Researcher: The target is a nucleotide-binding protein from the Microgenomates group: MIRVVLDTNVLISALISKSSAPQKLYRAFTKQRFLLIASPLILEEVEDVINRERLIKYHKLTPKQRRIMEQLAELSYVVLGTVSSEELVVQRDPEDDKFLWCAIEGKADYIISGDHHLLDLKEYEGVKILSPHDFLTILEKNQ

The starting binder is a nanobody, numbered sequentially rather than by an antibody scheme: QVQLVESGGGLVQPGRSLRLSCAASGYTAEFFSKAWYRQAPGKQRELVASITYSGRTNYADSVKGRFTISRDNGKNTVYLQMNSLKPEDTAVYYCNVGFLDYWGQGTQVTVSS

Here is the predicted structure of the unmutated complex.
């Protein structure tokens, strides 16, 4: 099974976007077409972003958003978060290093991001970095 | 499935302390924020304190400086240390997993002479 880290923006897009591509990625995740690798820090950032973006109109998630968050926790492989480095890899955006550490600890095949700072690396220690569109193309060919 | 079990409530005199515990089970409960809420008779349930997985905290103004929330991620347990208790702290205290709407059964705290 393909092992994949999604950056926080890709995860949030799957929760709130009505666009075809984010919805395809979410469906592929729930159908286990790939194994989502996550870390506690990534999940905390997702929680923070949802709360900050005022997605909860009545101080609660919608039923659909709640189910998605439950599925993220239940269907993901969550690493312990013990892999890290004192040396920064993404110099312009050090917050992105958590995706690299998660991918190494979880032995991911891919990191999926729309962030050019990550995409410009192309690869980190054997982990390939792809856009969401390029990854969806891979999933469609591997059916 | 997430289960939350509160303990440590009781009857105490004003100015005393209690420590509440919330034992969580289930994979989902391990990684998300946990919170304590309380509900006095005839009142709305209100947030008391919350804590993220990494340990960032938030408190209601009425308890700042008196209450301390903490968590032990290795035991999947959250605590509420309640110092300088007042009669207005009398309530049922509930543990909750962040925004996922999992709740415990509650533990009664009564502060009375």
């Amino acid at each position: 099974m393909i092992r994949v880290v999604l950056d926080t923006n890709v995860l949030i897009s799957a929760l709130i976007s009505k666009s075809s591509a984010p919805q395809k990625l979410y469906r592929a995740f729930t159908k286990q077409r790939f194994l989502l690798i996550a870390s506690p820090l990534i999940l905390e950032e997702v929680e923070d972003v949802i709360n900050r973006e005022r997605l909860i109109k009545y101080h609660k998630l919608t039923p659909k958003q709640r189910r998605i968050m439950e599925q993220l926790a239940e269907l993901s492989y969550v690493v312990l978060g013990t892999v890290s480095s004192e040396e920064l890899v993404v110099q312009r955006d050090p917050e992105d290093d958590k995706f690299l550490w998660c991918a190494i600890e979880g032995k991911a095949d891919y990191i999926i991001s729309g962030d050019h700072h990550l995409l410009d690396l192309k690869e980190y220690e054997g982990v390939k970095i792809l856009s969401p569109h390029d990854f969806l193309t891979i999933l469609e060919k591997n059916q | 499935q997430v289960q939350l079990v509160e303990s440590g409530g009781g009857l105490v005199q004003p100015g005393r302390s209690l420590r509440l515990s919330c034992a969580a089970s289930g994979y989902t409960a391990e990684f998300f924020s946990k919170a304590w809420y309380r509900q006095a008779p005839g009142k709305q349930r209100e947030l008391v304190a919350s804590i993220t997985y990494s340990g960032r905290t938030n408190y209601a103004d009425s308890v700042k400086g008196r209450f301390t929330i903490s968590r032990d991620n290795g035991k999947n347990t959250v605590y509420l240390q309640m110092n300088s208790l007042k009669p207005e702290d009398t309530a049922v205290y509930y543990c909750n997993v962040g925004f996922l709407d999992y709740w415990g059964q509650g533990t009664q705290v009564t502060v009375s002479s």

Where does it sit?

Modeller: Its CDR loops cover a mostly helical site. The target offers acidic Glu44, Glu47 and Asp48 beside a nonpolar stretch including Pro40, Leu43, Met69, Ala73 and Val78. Every structure and binding verdict here is computed, not measured. Each trial is compared with the incumbent, the best design so far.

Researcher: The first trial changes threonine 52 to valine in CDR2. The threonine rests against the target's Glu44 and hydrogen-bonds to it.

Modeller: It scores far below the incumbent. Valine keeps the packing but loses the hydrogen bond. The side chains are nearly the same shape, so the hydroxyl probably matters beside that carboxylate.

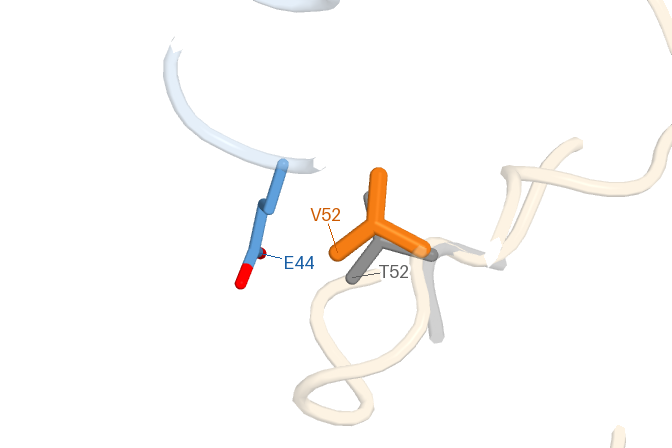
Threonine 52 to valine beside Glu44, with the old side chain gray, the new one orange and target residues blue. Throughout, dashed lines are the polar contacts of just the one model drawn; only those that persist from model to model count as bonds in the text.

Researcher: What about serine 54 to tyrosine? This CDR2 serine hydrogen-bonds to the target's Glu44 through backbone and side chain.

Modeller: That ranks worse. Tyrosine reaches the target's Pro40, Leu41 and Leu80 backbone but lets go of Glu44. The ring may be too bulky to preserve the serine's close fit.

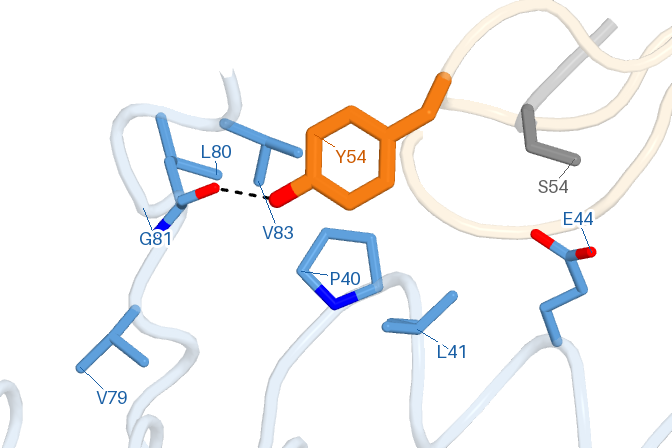
Serine 54 to tyrosine, with target Pro40, Leu41, Glu44 and Leu80.

Researcher: In CDR1, serine 33 hydrogen-bonds to the target's Glu47, also by backbone and side chain. What happens with serine 33 to aspartate?

Modeller: The edit is predicted to be severely damaging, and no reliable binding arrangement emerges. A negative charge facing Glu47 would plausibly repel it.

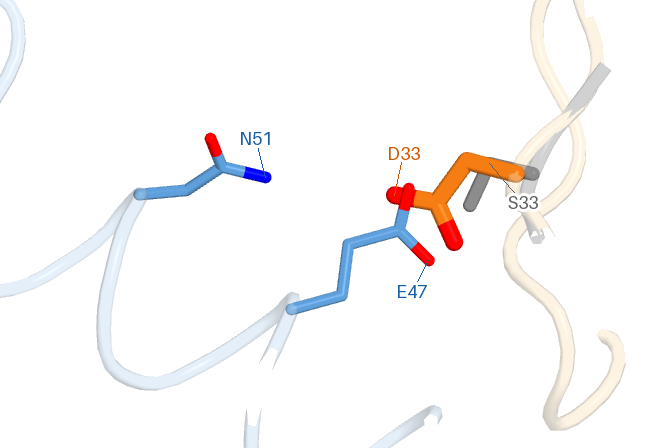
Serine 33 to aspartate, laid onto the incumbent's pose near target Glu47 and Asn51.

Researcher: Take serine 54 to glutamine together with glycine 98 to serine. Ser54 bonds to the target's Glu44, while Gly98 in CDR3 only grazes Glu47.

Modeller: The pair is inferior by the score. Gln54 lies against the target's Leu41 and Glu44 without hydrogen bonding, and Ser98 finds no lasting partner. The lost bonds are a likely cost, but the edits cannot be separated.

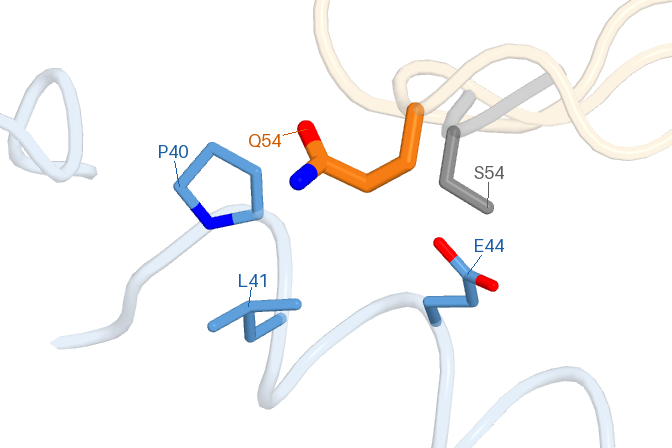
Serine 54 to glutamine, with target Pro40, Leu41 and Glu44.

Researcher: And asparagine 58 to aspartate, at a CDR2 position with no stable target contact?

Modeller: It scores about level, so the incumbent stays. Aspartate also makes no steady contact, which probably explains why the charge is tolerated.

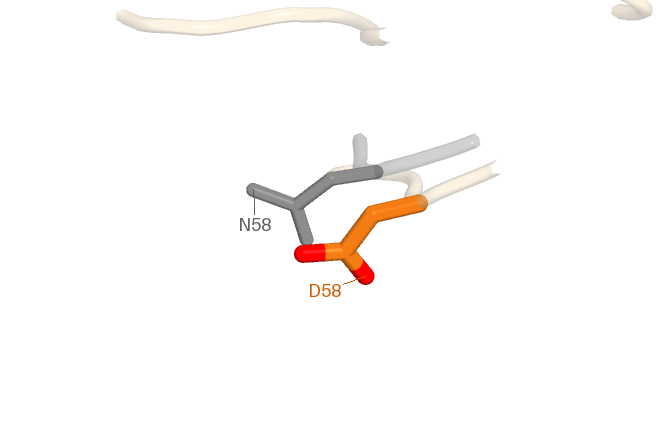
Asparagine 58 to aspartate, with no target residue close enough to draw.

Researcher: In CDR1, consider threonine 28 to asparagine with phenylalanine 32 to leucine. Thr28 touches the target's Ala73, and Phe32 lies against Glu47, Met69 and Ala73.

Modeller: This ranks better, and both edits carry forward. Asn28 hydrogen-bonds to the target backbone at Ala73 and Ser76 and touches Val78, while Leu32 only brushes Leu43, Glu47 and Ala73. The binder's Phe31 gains contact with Leu80, though its Phe99 leaves Glu47 and Met69. The amide's bonds or the smaller leucine could be responsible; neither edit is isolated.

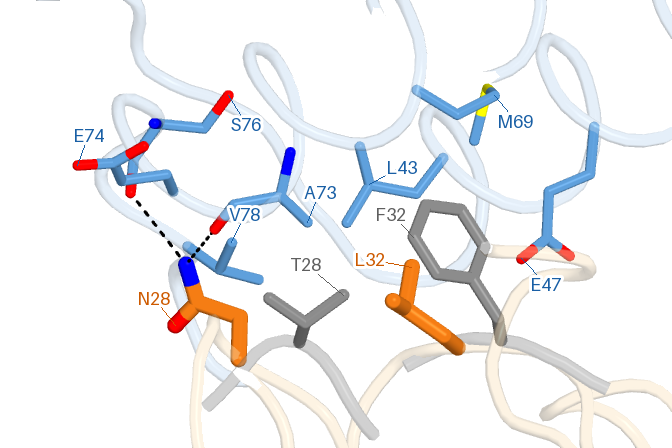
Threonine 28 to asparagine and phenylalanine 32 to leucine, with target Leu43, Glu47, Ala73, Ser76 and Val78.

Researcher: Leucine 100 in CDR3 now meets the target's Met69 and Glu70. How does leucine 100 to phenylalanine fare?

Modeller: It is predicted to be tolerated, with no real change, and is not kept. The ring adds contact with the target's Ala73, but the pose moves and the binder's Tyr102 loses Glu70. Gain and loss may cancel.

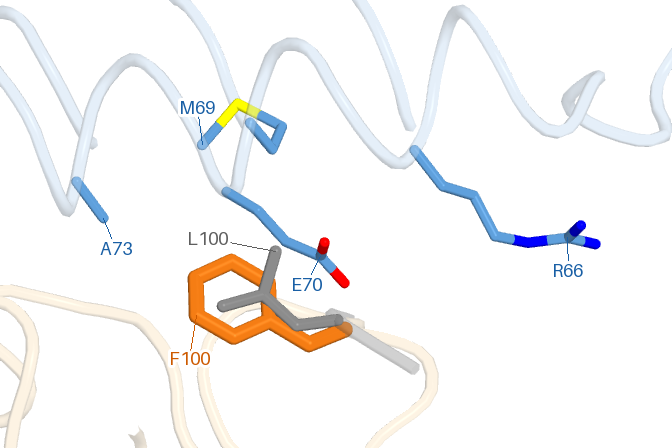
Leucine 100 to phenylalanine, with target Arg66, Met69, Glu70 and Ala73.

Researcher: What of phenylalanine 31 to tyrosine? This CDR1 ring sits against the target's Pro40, Val78 and Leu80.

Modeller: The edit is predicted to stabilize the complex and joins the incumbent. Tyrosine keeps the same partners. Elsewhere, the binder's framework Tyr37 hydrogen-bonds to the backbone of target Ile56, and the binder's Leu47 and Phe99 pack against that isoleucine. These contacts may help, but how the added hydroxyl brings them about is unclear.

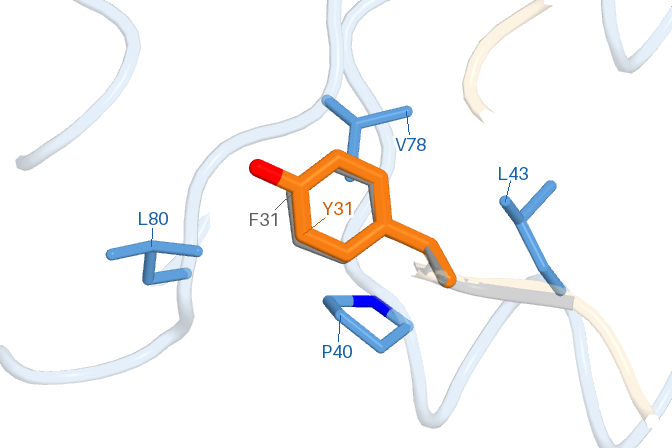
Phenylalanine 31 to tyrosine, with target Pro40, Leu43, Val78 and Leu80.

Researcher: Suppose we change serine 33 to threonine, where the serine bonds to the target's Glu47.

Modeller: It ranks about the same, and serine stays. Threonine preserves the hydrogen bonds, suggesting that either small hydroxyl side chain suits this glutamate.

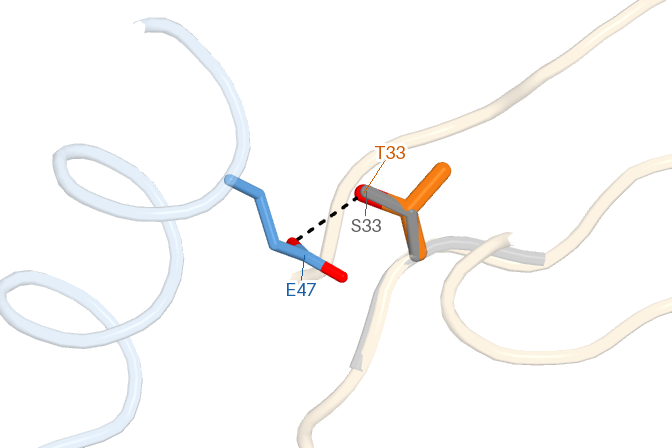
Serine 33 to threonine beside target Glu47.

Researcher: Another trial combines tyrosine 31 to glycine with asparagine 96 to isoleucine. Tyr31 covers the target's Pro40, Val78 and Leu80; Asn96, at the base of CDR3, skims His59.

Modeller: That variant is far inferior by the score. Gly31 scarcely reaches the target, Ile96 has no consistent contact, and the pose shifts, breaking the binder's Tyr37 bond to Ile56. Stripping the ring from a nonpolar patch is a plausible cause, although Ile96 may contribute.

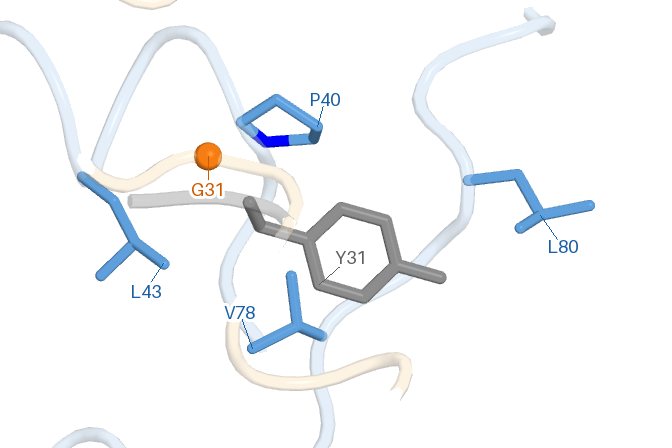
Tyrosine 31 to glycine, with target Pro40, Leu43, Val78 and Leu80.

Researcher: And tyrosine 27 to isoleucine with tyrosine 31 to glutamate? In CDR1, Tyr27 lies along the target's Glu70, Ala73 and Glu74, and Tyr31 covers that nonpolar patch.

Modeller: Together they are predicted to destabilize the complex greatly, leaving no trustworthy pose. Glutamate would put a charge against hydrocarbon, and isoleucine removes another ring. Either could be costly.

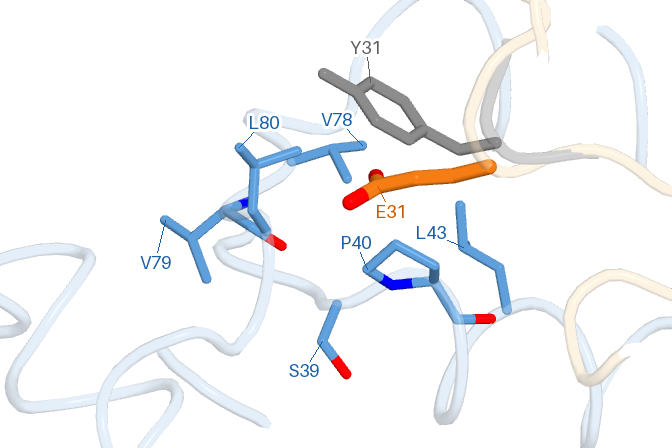
Tyrosine 31 to glutamate, laid onto the incumbent's pose near target Pro40, Leu43, Val78 and Leu80.

Researcher: Arginine 56 in CDR2 forms salt bridges with the target's Glu44 and Asp48. What does arginine 56 to serine do?

Modeller: It scores below the incumbent. Serine holds no steady contact, and the binder's Tyr37 and Leu47 lose their hydrogen bonds to the target backbone. The acidic pair seems to favor a long, positive partner.

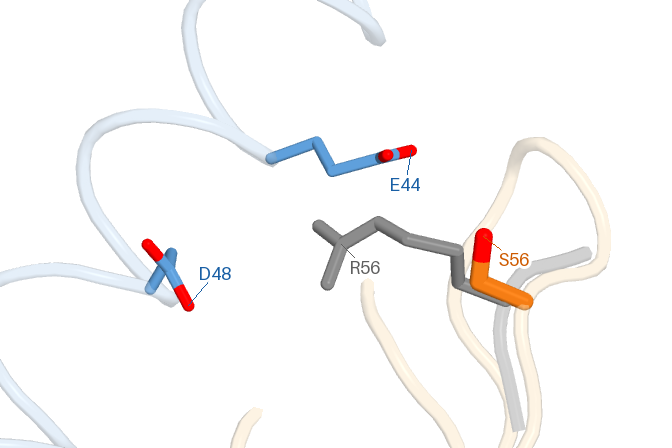
Arginine 56 to serine, with target Glu44 and Asp48.

Researcher: Consider tyrosine 27 to asparagine plus aspartate 101 to isoleucine. Tyr27 contacts the target's Glu70, Ala73 and Glu74, while Asp101 in CDR3 touches His59 and forms a salt bridge with Arg66.

Modeller: The combination ranks worse. Asn27 makes only glancing contact, Ile101 settles against the target's Met69 and Glu70, and several framework contacts disappear. Losing the ring, the salt bridge or both could explain it.

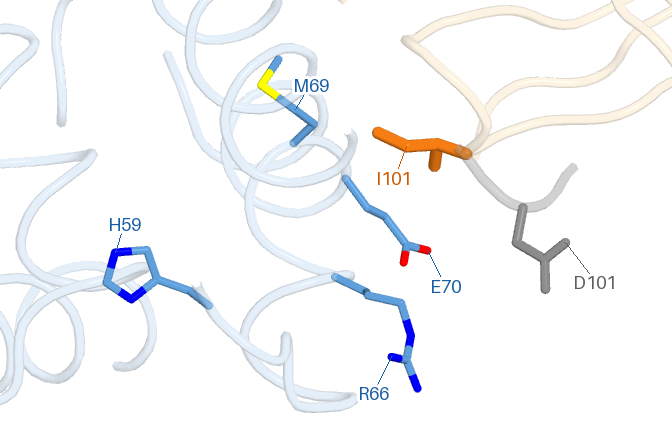
Aspartate 101 to isoleucine, with target His59, Arg66, Met69 and Glu70.

Researcher: How about glycine 98 to tryptophan? The glycine lightly touches the target's Glu47 and Asn51.

Modeller: The score is essentially unchanged, so glycine remains. Tryptophan packs against the target's Glu47, Ile50 and Asn51 and makes a backbone hydrogen bond to Arg66. However, the binder's Tyr37 and Glu46 lose contacts, apparently trading one part of the interface for another.

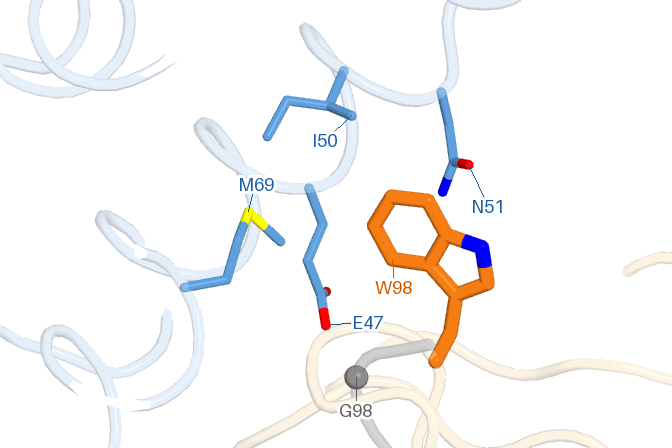
Glycine 98 to tryptophan, with target Glu47, Ile50, Asn51 and Met69.

Researcher: What follows from serine 54 to methionine, given the serine's hydrogen bonds to the target's Glu44?

Modeller: It ranks far worse. Methionine touches the target's Pro40 and Glu44 and keeps the backbone bond, but not the side-chain one. The pose moves, and the binder's Asn28 loses Ser76 and Val78. The longer side chain may push the binder out of register.

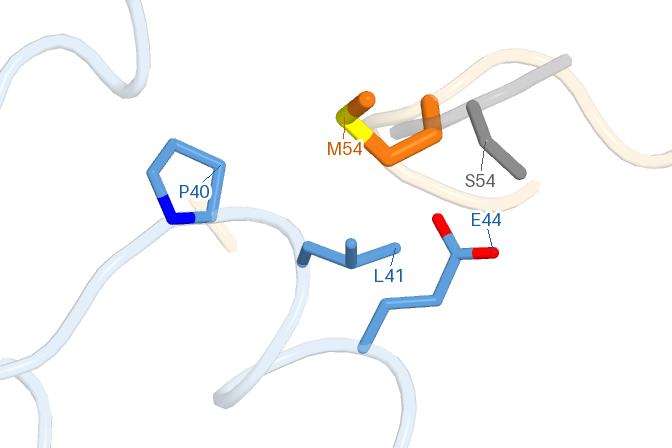
Serine 54 to methionine, with target Pro40, Leu41 and Glu44.

Researcher: And tyrosine 27 to phenylalanine, where the tyrosine lies along the target's Glu70, Ala73 and Glu74?

Modeller: That is predicted to be damaging. Of those partners, phenylalanine keeps only Glu74, and the binder's Tyr31 loses Leu80. The hydroxyl may help seat the ring on this acidic surface, though it shows no hydrogen bond of its own in the incumbent.

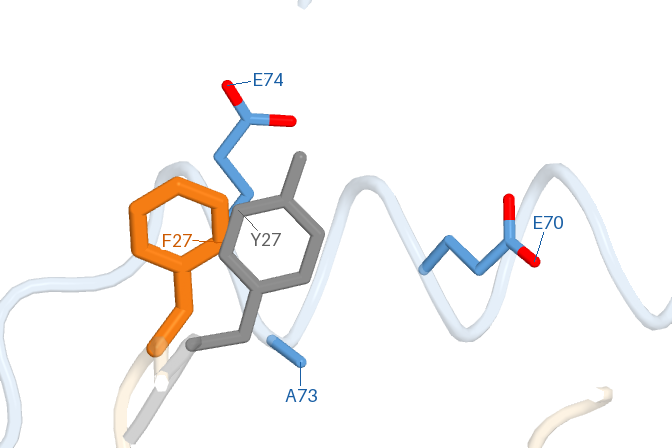
Tyrosine 27 to phenylalanine, with target Glu70, Ala73 and Glu74.

Researcher: What about serine 54 to threonine, at that same hydrogen-bonding contact with the target's Glu44?

Modeller: It scores below the incumbent. Threonine retains the bonds and adds packing against Glu44, yet the binder's Tyr31 loses Leu80 and its Tyr37 loses Ile56 and His59. A hydroxyl alone is therefore insufficient. Every replacement tried here is larger than serine, suggesting that size matters too.

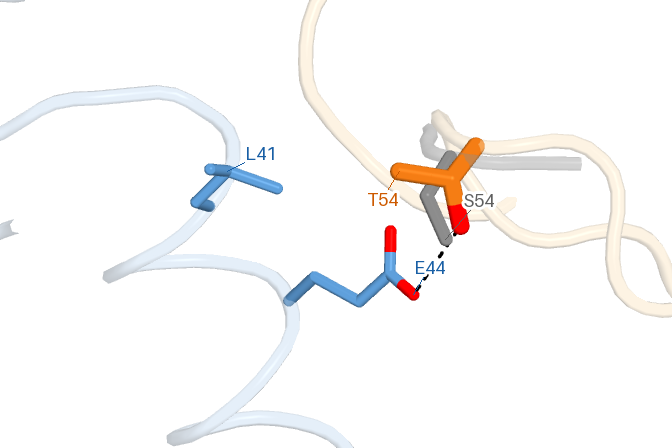
Serine 54 to threonine, with target Leu41 and Glu44.

Researcher: Which design comes out best overall?

Modeller: The one carrying threonine 28 to asparagine, phenylalanine 32 to leucine and phenylalanine 31 to tyrosine. It ranks better than the start, with a confidently predicted interface.

Its sequence is: QVQLVESGGGLVQPGRSLRLSCAASGYNAEYLSKAWYRQAPGKQRELVASITYSGRTNYADSVKGRFTISRDNGKNTVYLQMNSLKPEDTAVYYCNVGFLDYWGQGTQVTVSS

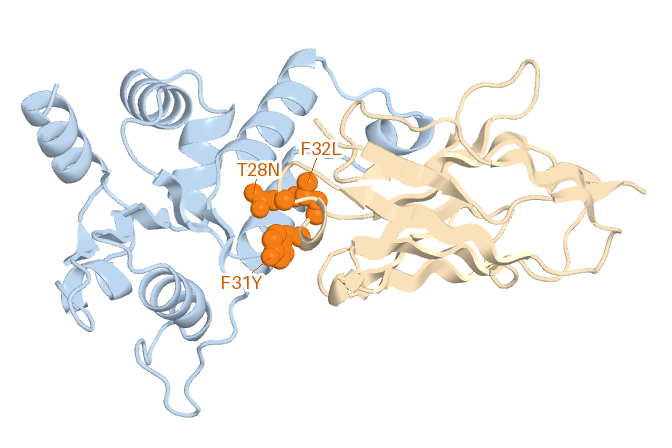
The whole final complex, with the target pale blue, the binder pale orange and side chains that differ from the start as orange spheres.

Researcher: So what does this target want from a binder?

Modeller: The predictions favor hydroxyls and positive charge facing the target's Glu44, Glu47 and Asp48. On the binder, that means threonine at 52, serine at 54, serine or threonine at 33, and arginine at 56. They favor tyrosine at 31 over the target's Pro40, Val78 and Leu80, and tyrosine at 27 along its Glu70, Ala73 and Glu74.

The binder's Asn28 and Leu32 are supported only as a pair. Its Asp101 complements the target's Arg66, though that contribution is not isolated, and framework residues such as Tyr37 extend the interface to the target's Ile56 and His59.

The predictions argue against negative charge at binder position 33, anything larger than serine at 54, dropping the hydroxyl at 27 or 52, and probably losing the ring at 31. Larger rings at 98 or 100 bring no predicted gain, with new contacts arriving as others are lost.